Side-chain choices in a minibinder against an anti-sigma factor antagonist

The starting design is a 63-residue minibinder that lays two helices against a mostly helical surface of its target, an anti-sigma factor antagonist from Leptospiraceae. The structures and binding effects described here are plausible, but all are computed predictions rather than measurements.

Target sequence: MSEDFRIFVDLAVSVPIIHIEGEITSEADETILEKYESIPEGKRDRVILNFQGTSYINSAGIATLISLITKASEAKRKIEFAGLNEHFRKVMDIVGLADFVLIHNSLQEALK

Starting binder sequence: MSFKEILMRLFRSIERNGGAELFLEFIGEFPNVELVEKRESEEGVYFRIKIDGVPFEAYVRRQ

Predicted structure:
């Protein structure tokens, strides 16, 4: 039963937000990319990933995030992170992803 | 920035931060990256990879 995993796009504010709930593993990779691609191209200049509901990320999930960041970077678009807990922030620092994305302390701060 | 450039920056990050095991796990998810050699000792991890056929190597000290 995988009912705890959910990814959805929020276009209620000017900056699109992808909310991720549950585990980011190999099953999530196509879904995250599909949700990013569902955002109209004219709105993709800056997109925020919200990790407040994310409980777990494995190596396949990290690879998916790298693929997304690469896709955005090749198009000169920005991916930003918000809502990382302390553990996942440390993982992002060790992997080196903090050099490529702006990491906000909270979703509210990202939206200022 | 290209995929290769991003991977090279991540590679340099593990030289500073000692995340060789995590790095080797996630680069294995990419079809254009090949792990050529990995050697472990008490002092650290040596590895060689190819990114799009171009070789790279590193020695990362254990923490």
């Amino acid at each position: 039963m995988s009912e705890d995993f959910r990814i959805f796009v929020d276009l209620a504010v000017s900056v699109p937000i992808i909310h991720i709930e549950g585990e980011i593993t190999s099953e999530a990779d196509e879904t995250i990319l599909e949700k990013y691609e569902s955002i109209p191209e004219g709105k993709r200049d800056r997109v925020i990933l919200n990790f407040q509901g994310t409980s777990y990320i494995n190596s396949a999930g990290i690879a998916t995030l790298i693929s997304l960041i690469t896709k955005a970077s090749e198009a000169k678009r920005k991916i930003e992170f918000a809502g990382l807990n302390e553990h996942f922030r440390k993982v992002m620092d060790i992997v080196g992803l903090a050099d490529f994305v702006l990491i906000h302390n909270s979703l509210q701060e990202a939206l200022k | 920035m290209s995929f290769k450039e991003i991977l090279m920056r991540l590679f340099r990050s593990i030289e500073r931060n000692g995340g060789a095991e995590l790095f080797l796990e996630f680069i294995g998810e990419f079809p254009n990256v090949e792990l050529v050699e990995k050697r472990e000792s008490e002092e650290g991890v040596y590895f060689r990879i190819k990114i799009d056929g171009v070789p790279f190597e590193a020695y990362v000290r254990r923490q």

On the binder's first helix, F3 and I6 rest against target T70, while I6 and R9 meet target F100. Binder L10 sits among target I66, G96, L97 and F100, and binder R16 forms a salt bridge with target D99. On the second helix, L22 touches target V95, F26 spans target S59, I62, I66 and V95, and E29 lies over target A60 and A63. In the binder's loops, F30 covers target A63 and I66, and M1 touches target F100 and makes a backbone hydrogen bond to target S73.

Each trial makes a mutation in the working design, the best binder so far, and is judged against it.

Trial 1. E to T at position 25 leaves predicted affinity about the same. The glutamate, on the second helix, only grazes target S59, whereas threonine settles against it. Closer contact with this small polar residue appears to add little, and E25 stays.

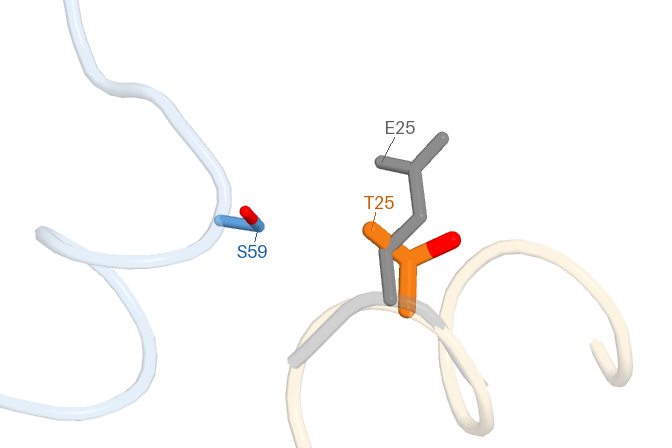
E to T at position 25 beside target S59, with the old side chain in gray, the new one in orange and the target residue in blue. These views use one predicted model apiece and draw its polar contacts as dashes; the text goes by what most predictions agree on, which may be fewer bonds.

Trial 2. With L to Y at position 10, predicted affinity decreases. Leucine fits among target I66, G96, L97 and F100, but the tyrosine variant cannot be placed reliably on the target. A rigid ring tipped with a hydroxyl may be too bulky or too polar for this hydrophobic patch.

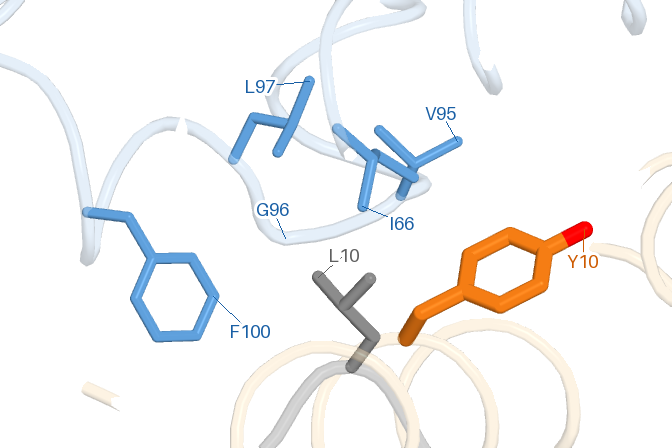
L to Y at position 10, with target I66, V95, G96, L97 and F100.

Trial 3. L to S at position 10 also decreases predicted affinity. No dependable binding arrangement emerges, so the serine's contacts are unknown. It probably offers too little nonpolar surface to replace leucine against target I66, L97 and F100.

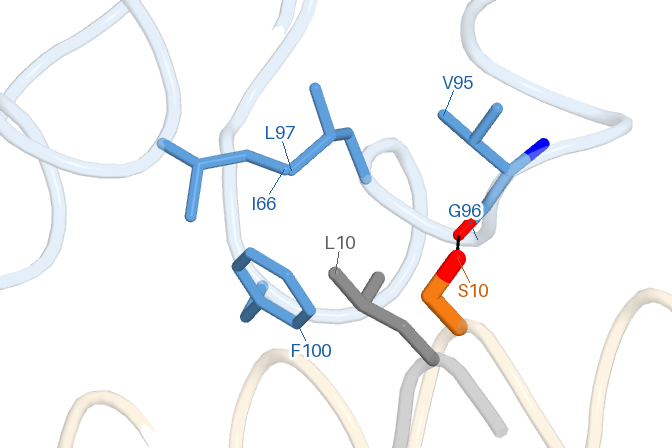
L to S at position 10, with target I66, V95, G96, L97 and F100.

Trial 4. Predicted affinity decreases with F to H at position 26. Phenylalanine lies against target S59 and the hydrophobic I62, I66 and V95; with histidine, the binder's placement becomes uncertain. Histidine keeps a flat ring, but its nitrogens favor hydrogen-bond partners, which are probably scarce here.

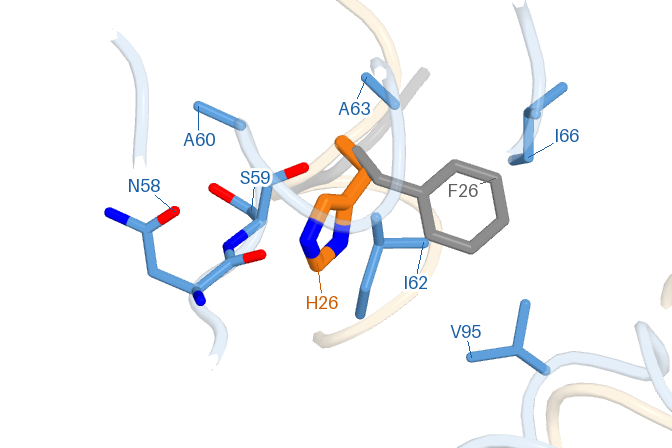
F to H at position 26, overlaid on the working design's pose near target S59, I62, I66 and V95.

Trial 5. L to D at position 22 decreases predicted affinity. Leucine reaches from the second helix to target V95, while the aspartate variant finds no convincing fit. A likely cause is the cost of drawing a carboxylate out of water and setting it beside a nonpolar side chain.

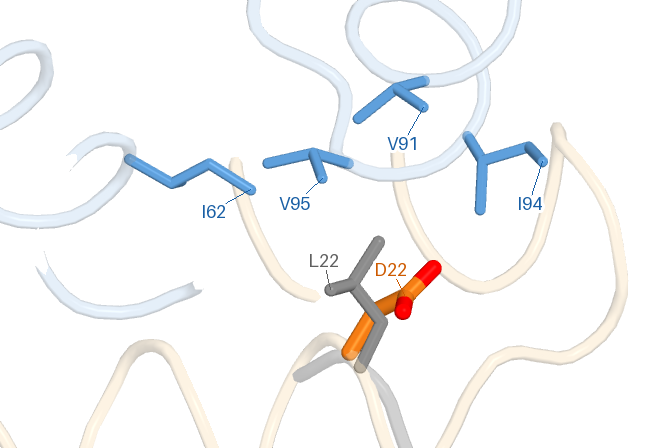
L to D at position 22, overlaid on the working design's pose near target I62, V91, I94 and V95.

Trial 6. For F to E at position 26, predicted affinity decreases. How this variant sits is unresolved. As with histidine, polarity seems a poor match for the ring's former partners, since target I62, I66 and V95 offer nothing to balance a charge.

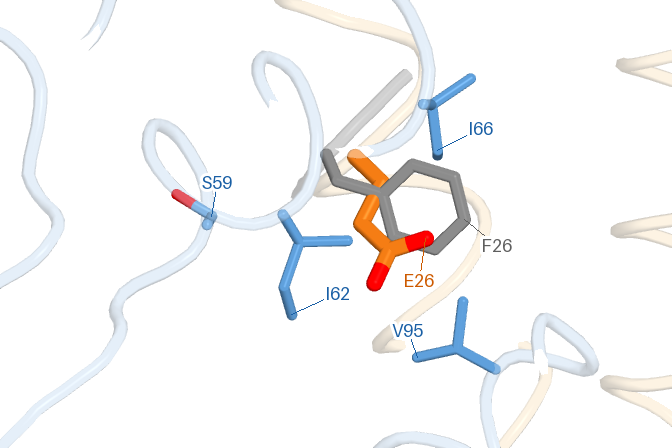
F to E at position 26, overlaid on the working design's pose near target S59, I62, I66 and V95.

Trial 7. S to N at position 2 makes no appreciable difference to predicted affinity. Either residue at this loop position merely brushes target T70 and E74. Exchanging small polar side chains at the rim presumably alters little, and S2 is kept.

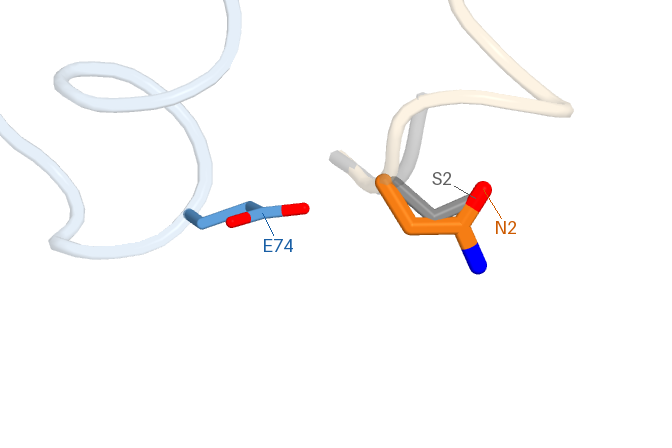
S to N at position 2, with target E74.

Trial 8. F to Y at position 30 brings a decrease in predicted affinity. Phenylalanine covers target A63 and I66, whereas the tyrosine variant has no well-defined position on the target. The only addition is a hydroxyl, which may be hard to accommodate as this design sits. The starting sequence is still the working design.

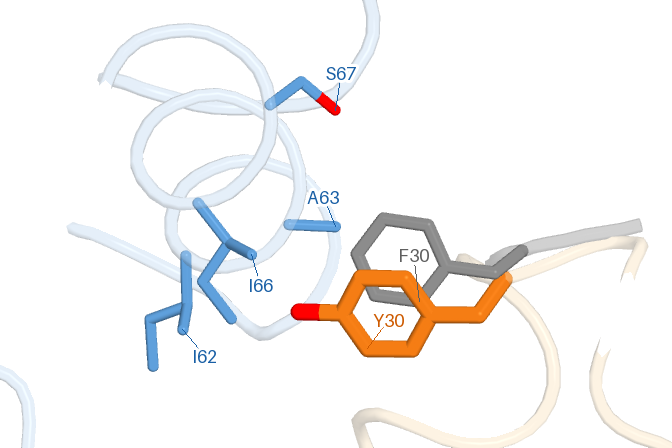
F to Y at position 30, overlaid on the working design's pose near target I62, A63, I66 and S67.

Trial 9. After M to T at position 1, predicted affinity holds roughly steady. Threonine gives up the contact with target F100 but keeps the backbone hydrogen bond to target S73. The methionine side chain therefore seems to contribute little, though the mutation is not adopted.

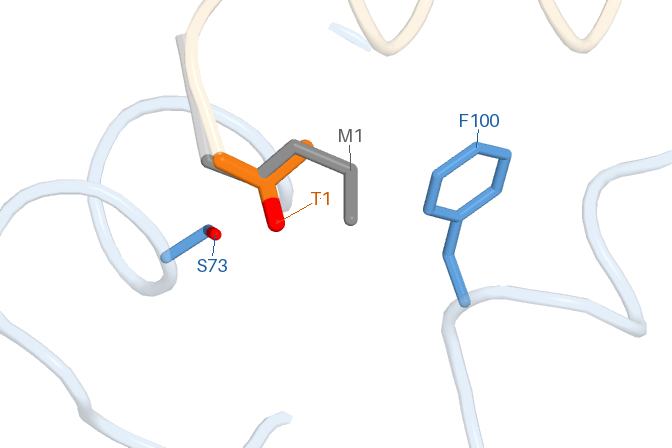
M to T at position 1, with target S73 and F100.

Trial 10. F to L at position 26 increases predicted affinity greatly. Leucine keeps target S59 and I62 as partners and lets go of I66 and V95. The gains appear on the binder's first helix: S13 now touches target V95 and hydrogen-bonds to the backbone of target G96, and I14 forms a backbone-to-backbone hydrogen bond with target I94. Binder L10, meanwhile, loses target G96. A smaller side chain that is still hydrophobic plausibly lets the first helix settle against this stretch of the target, so a mutation's main effect can lie far from its own position. L26 enters the working design.

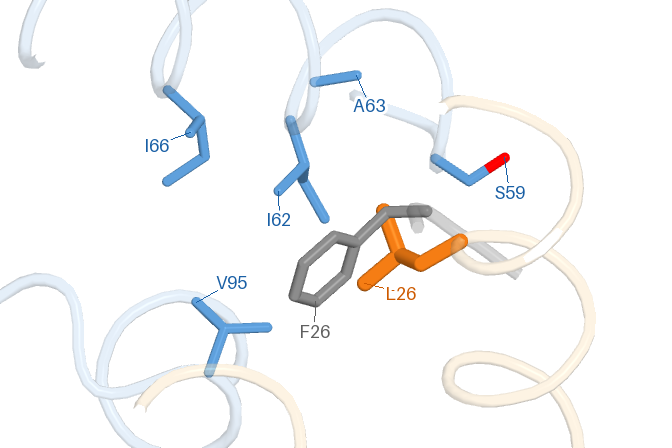
F to L at position 26, with target S59, I62, A63, I66 and V95.

Trial 11. L to Y at position 10, now alongside L26, decreases predicted affinity sharply. In this background the leucine at position 10 contacts target I66 and V95, and tyrosine again leaves the binder without a reliable placement. The smaller residue at position 26 apparently does not make this site suitable for a large, partly polar ring.

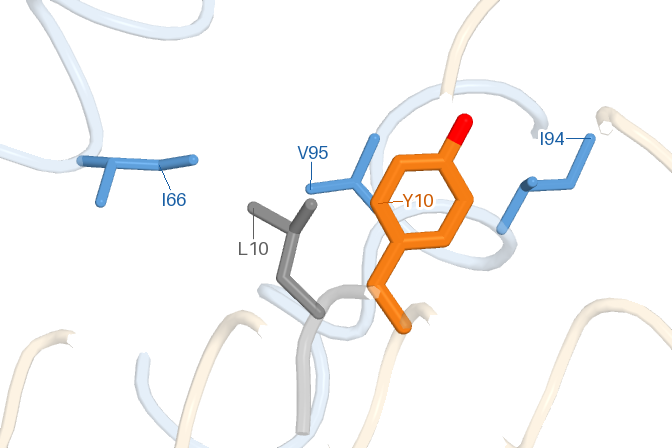
L to Y at position 10, with target I66, I94 and V95.

Trial 12. L to N at position 10 causes a large decrease in predicted affinity. The modelled complex is too uncertain to assign new contacts. Asparagine resembles leucine in size and branching, which suggests that its polar amide is the trouble next to target I66 and V95.

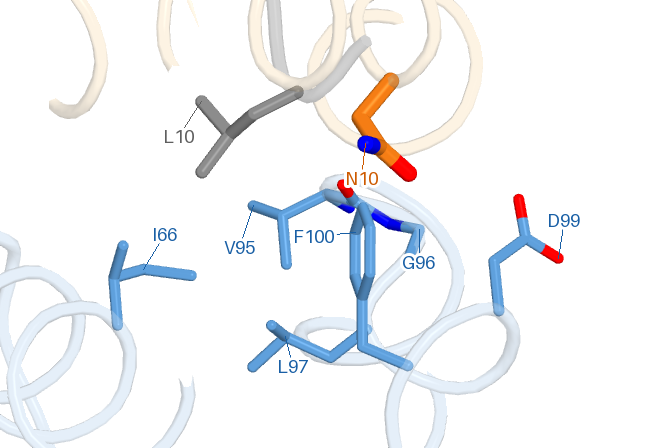
L to N at position 10, overlaid on the working design's pose near target I66, V95, L97 and F100.

Trial 13. Predicted affinity decreases with E to L at position 29. In the working design, glutamate lies along target S59, A60 and A63 and hydrogen-bonds to S59. Leucine keeps those neighbors but cannot make the bond. Binder E25 takes up contact and a hydrogen bond with target S59, while binder L26 loses target S59 and I62. The substitute bond seems not to repay these losses.

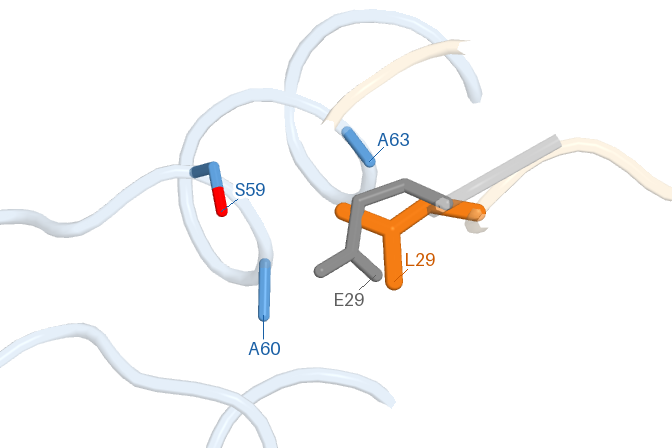
E to L at position 29, with target S59, A60 and A63.

Trial 14. F to Y at position 30, this time with L26 present, leaves predicted affinity essentially unchanged. Tyrosine holds on to target A63 but loses I66. The same mutation was unfavorable in trial 8, so its effect appears to depend on how the rest of the binder sits, although the contacts do not show why. F30 remains.

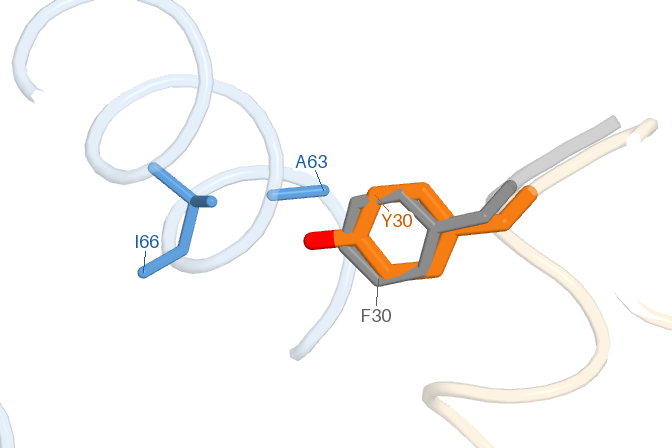
F to Y at position 30, with target A63 and I66.

Trial 15. With I to V at position 14, predicted affinity decreases steeply. Isoleucine, on the first helix, presses against target I94 and V95 and shares a backbone hydrogen bond with I94; valine keeps no consistent contact. Binder S13, N17 and L26 also lose their packing against target V95, I94 and S59, respectively. Binder L10 regains target G96 and binder L22 regains target V95, both contacts of the starting design. Isoleucine's one extra carbon thus seems to secure the arrangement reached in trial 10.

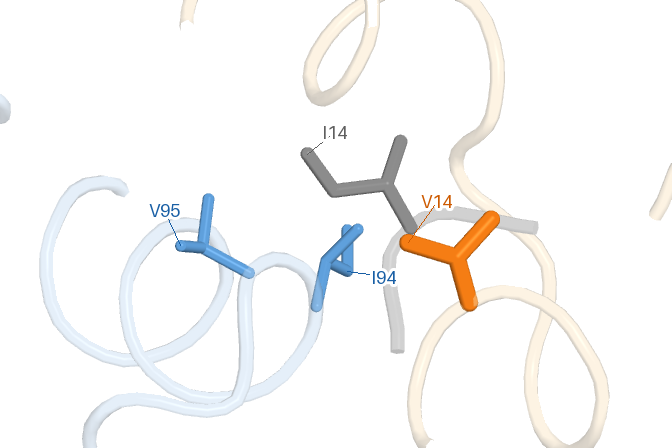
I to V at position 14, with target I94 and V95.

Trial 16. E to I at position 29 decreases predicted affinity. Isoleucine still covers target S59, A60 and A63, but the hydrogen bond to S59 disappears, and binder L26 parts from target I62. Both hydrophobic replacements share these losses, suggesting that glutamate's polar tip helps position the second helix.

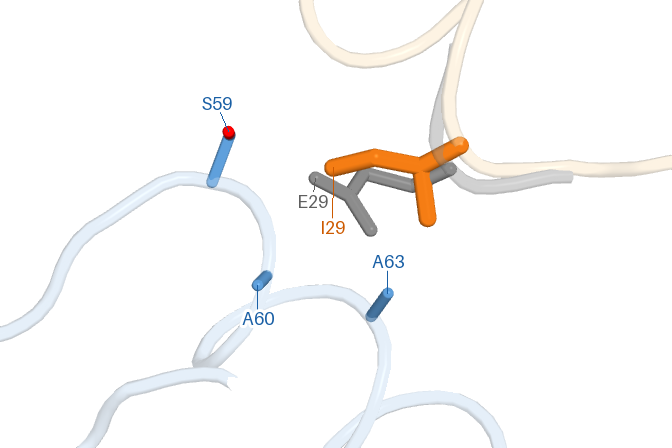
E to I at position 29, with target S59, A60 and A63.

Trial 17. With L to V at position 10, predicted affinity increases. Leucine touches target I66 and V95, while the shorter valine touches only I66, so the contacts alone do not explain the gain. A compact nonpolar residue may let the helix sit more comfortably, an idea consistent with the poorer results for bulky tyrosine and polar serine and asparagine. V10 joins L26 in the working design.

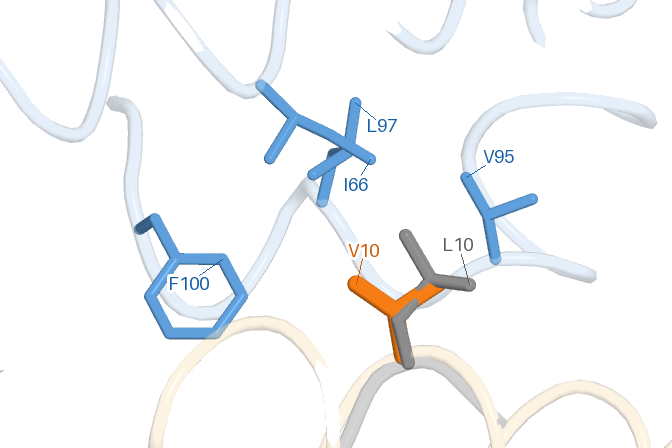
L to V at position 10, with target I66, V95, L97 and F100.

Trial 18. L to D at position 7 decreases predicted affinity greatly. Leucine only skims target I66, and aspartate has no lasting target contact, yet the whole binder shifts. Binder M1 loses target F100, and binder F3 and I6 lose target T70. Leucine may support the first helix through packing within the binder, a role that a charged residue with low helix propensity would fill poorly.

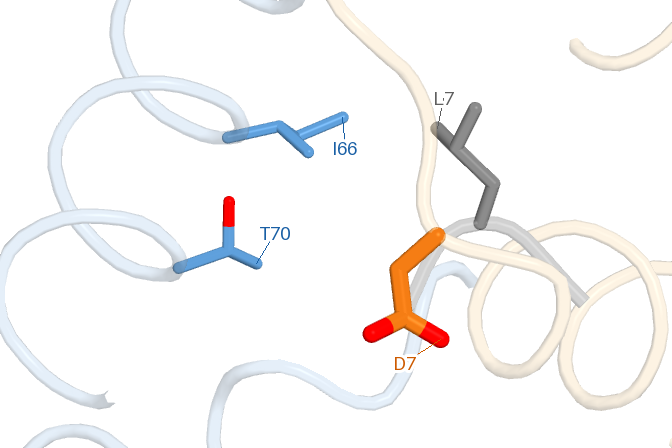
L to D at position 7, with target I66 and T70.

Trial 19. F to R at position 3 leaves predicted affinity much as it was. Arginine rests on target T70 as phenylalanine does, perhaps through the nonpolar part of its long side chain, and binder E25 picks up a contact with target S59. An aromatic ring seems unnecessary here, but with no clear gain F3 is retained.

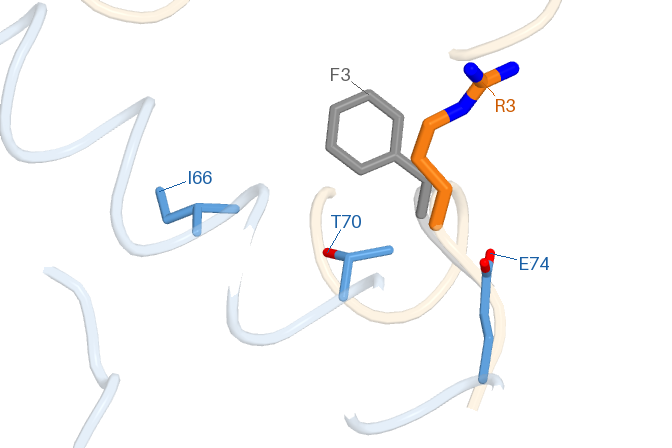
F to R at position 3, with target I66, T70 and E74.

The best design overall comes from trial 17 and carries F to L at position 26 and L to V at position 10. Its predicted affinity is far above that of the start, and its interface is modelled with confidence.

Final binder sequence: MSFKEILMRVFRSIERNGGAELFLELIGEFPNVELVEKRESEEGVYFRIKIDGVPFEAYVRRQ

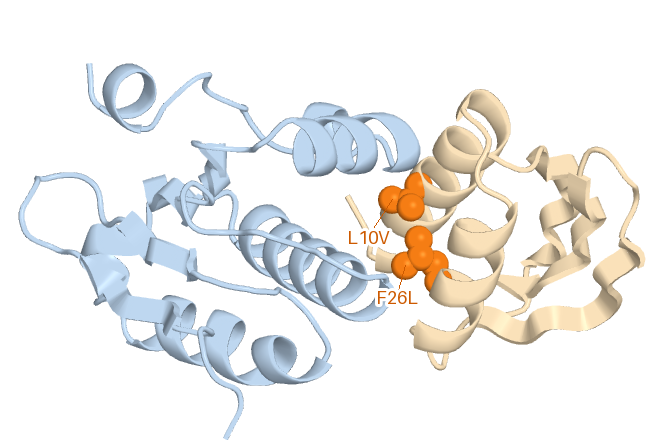
The whole final complex, with the target in pale blue, the binder in pale orange and the side chains that differ from the start as orange spheres.

The predictions favor a binder that covers the target's hydrophobic I62, I66, I94 and V95 with closely sized aliphatic side chains. Among the residues tried, that means valine at binder position 10, isoleucine at 14 and leucine at 26. Smaller is not always better: trimming a nonpolar side chain helps at 10 and 26 but is very costly at 14.

Hydrogen bonds border this patch in the final model. Binder S13 bonds to the backbone of target I94 and G96, and binder N17 to that of target D93 and I94, though neither position is varied. Binder I14 adds its backbone bond to target I94, and position 29 favors glutamate, which can bond to target S59. Phenylalanine at binder position 30 covers target A63 and I66, with tyrosine tolerated only in the L26 background. Binder positions 1, 2, 3 and 25 each accept the one substitution tried.

The predictions disfavor aromatic or polar side chains at binder positions 10 and 26, purely hydrophobic ones at 29, and aspartate in place of leucine at 7 or 22, even where that leucine makes little contact with the target.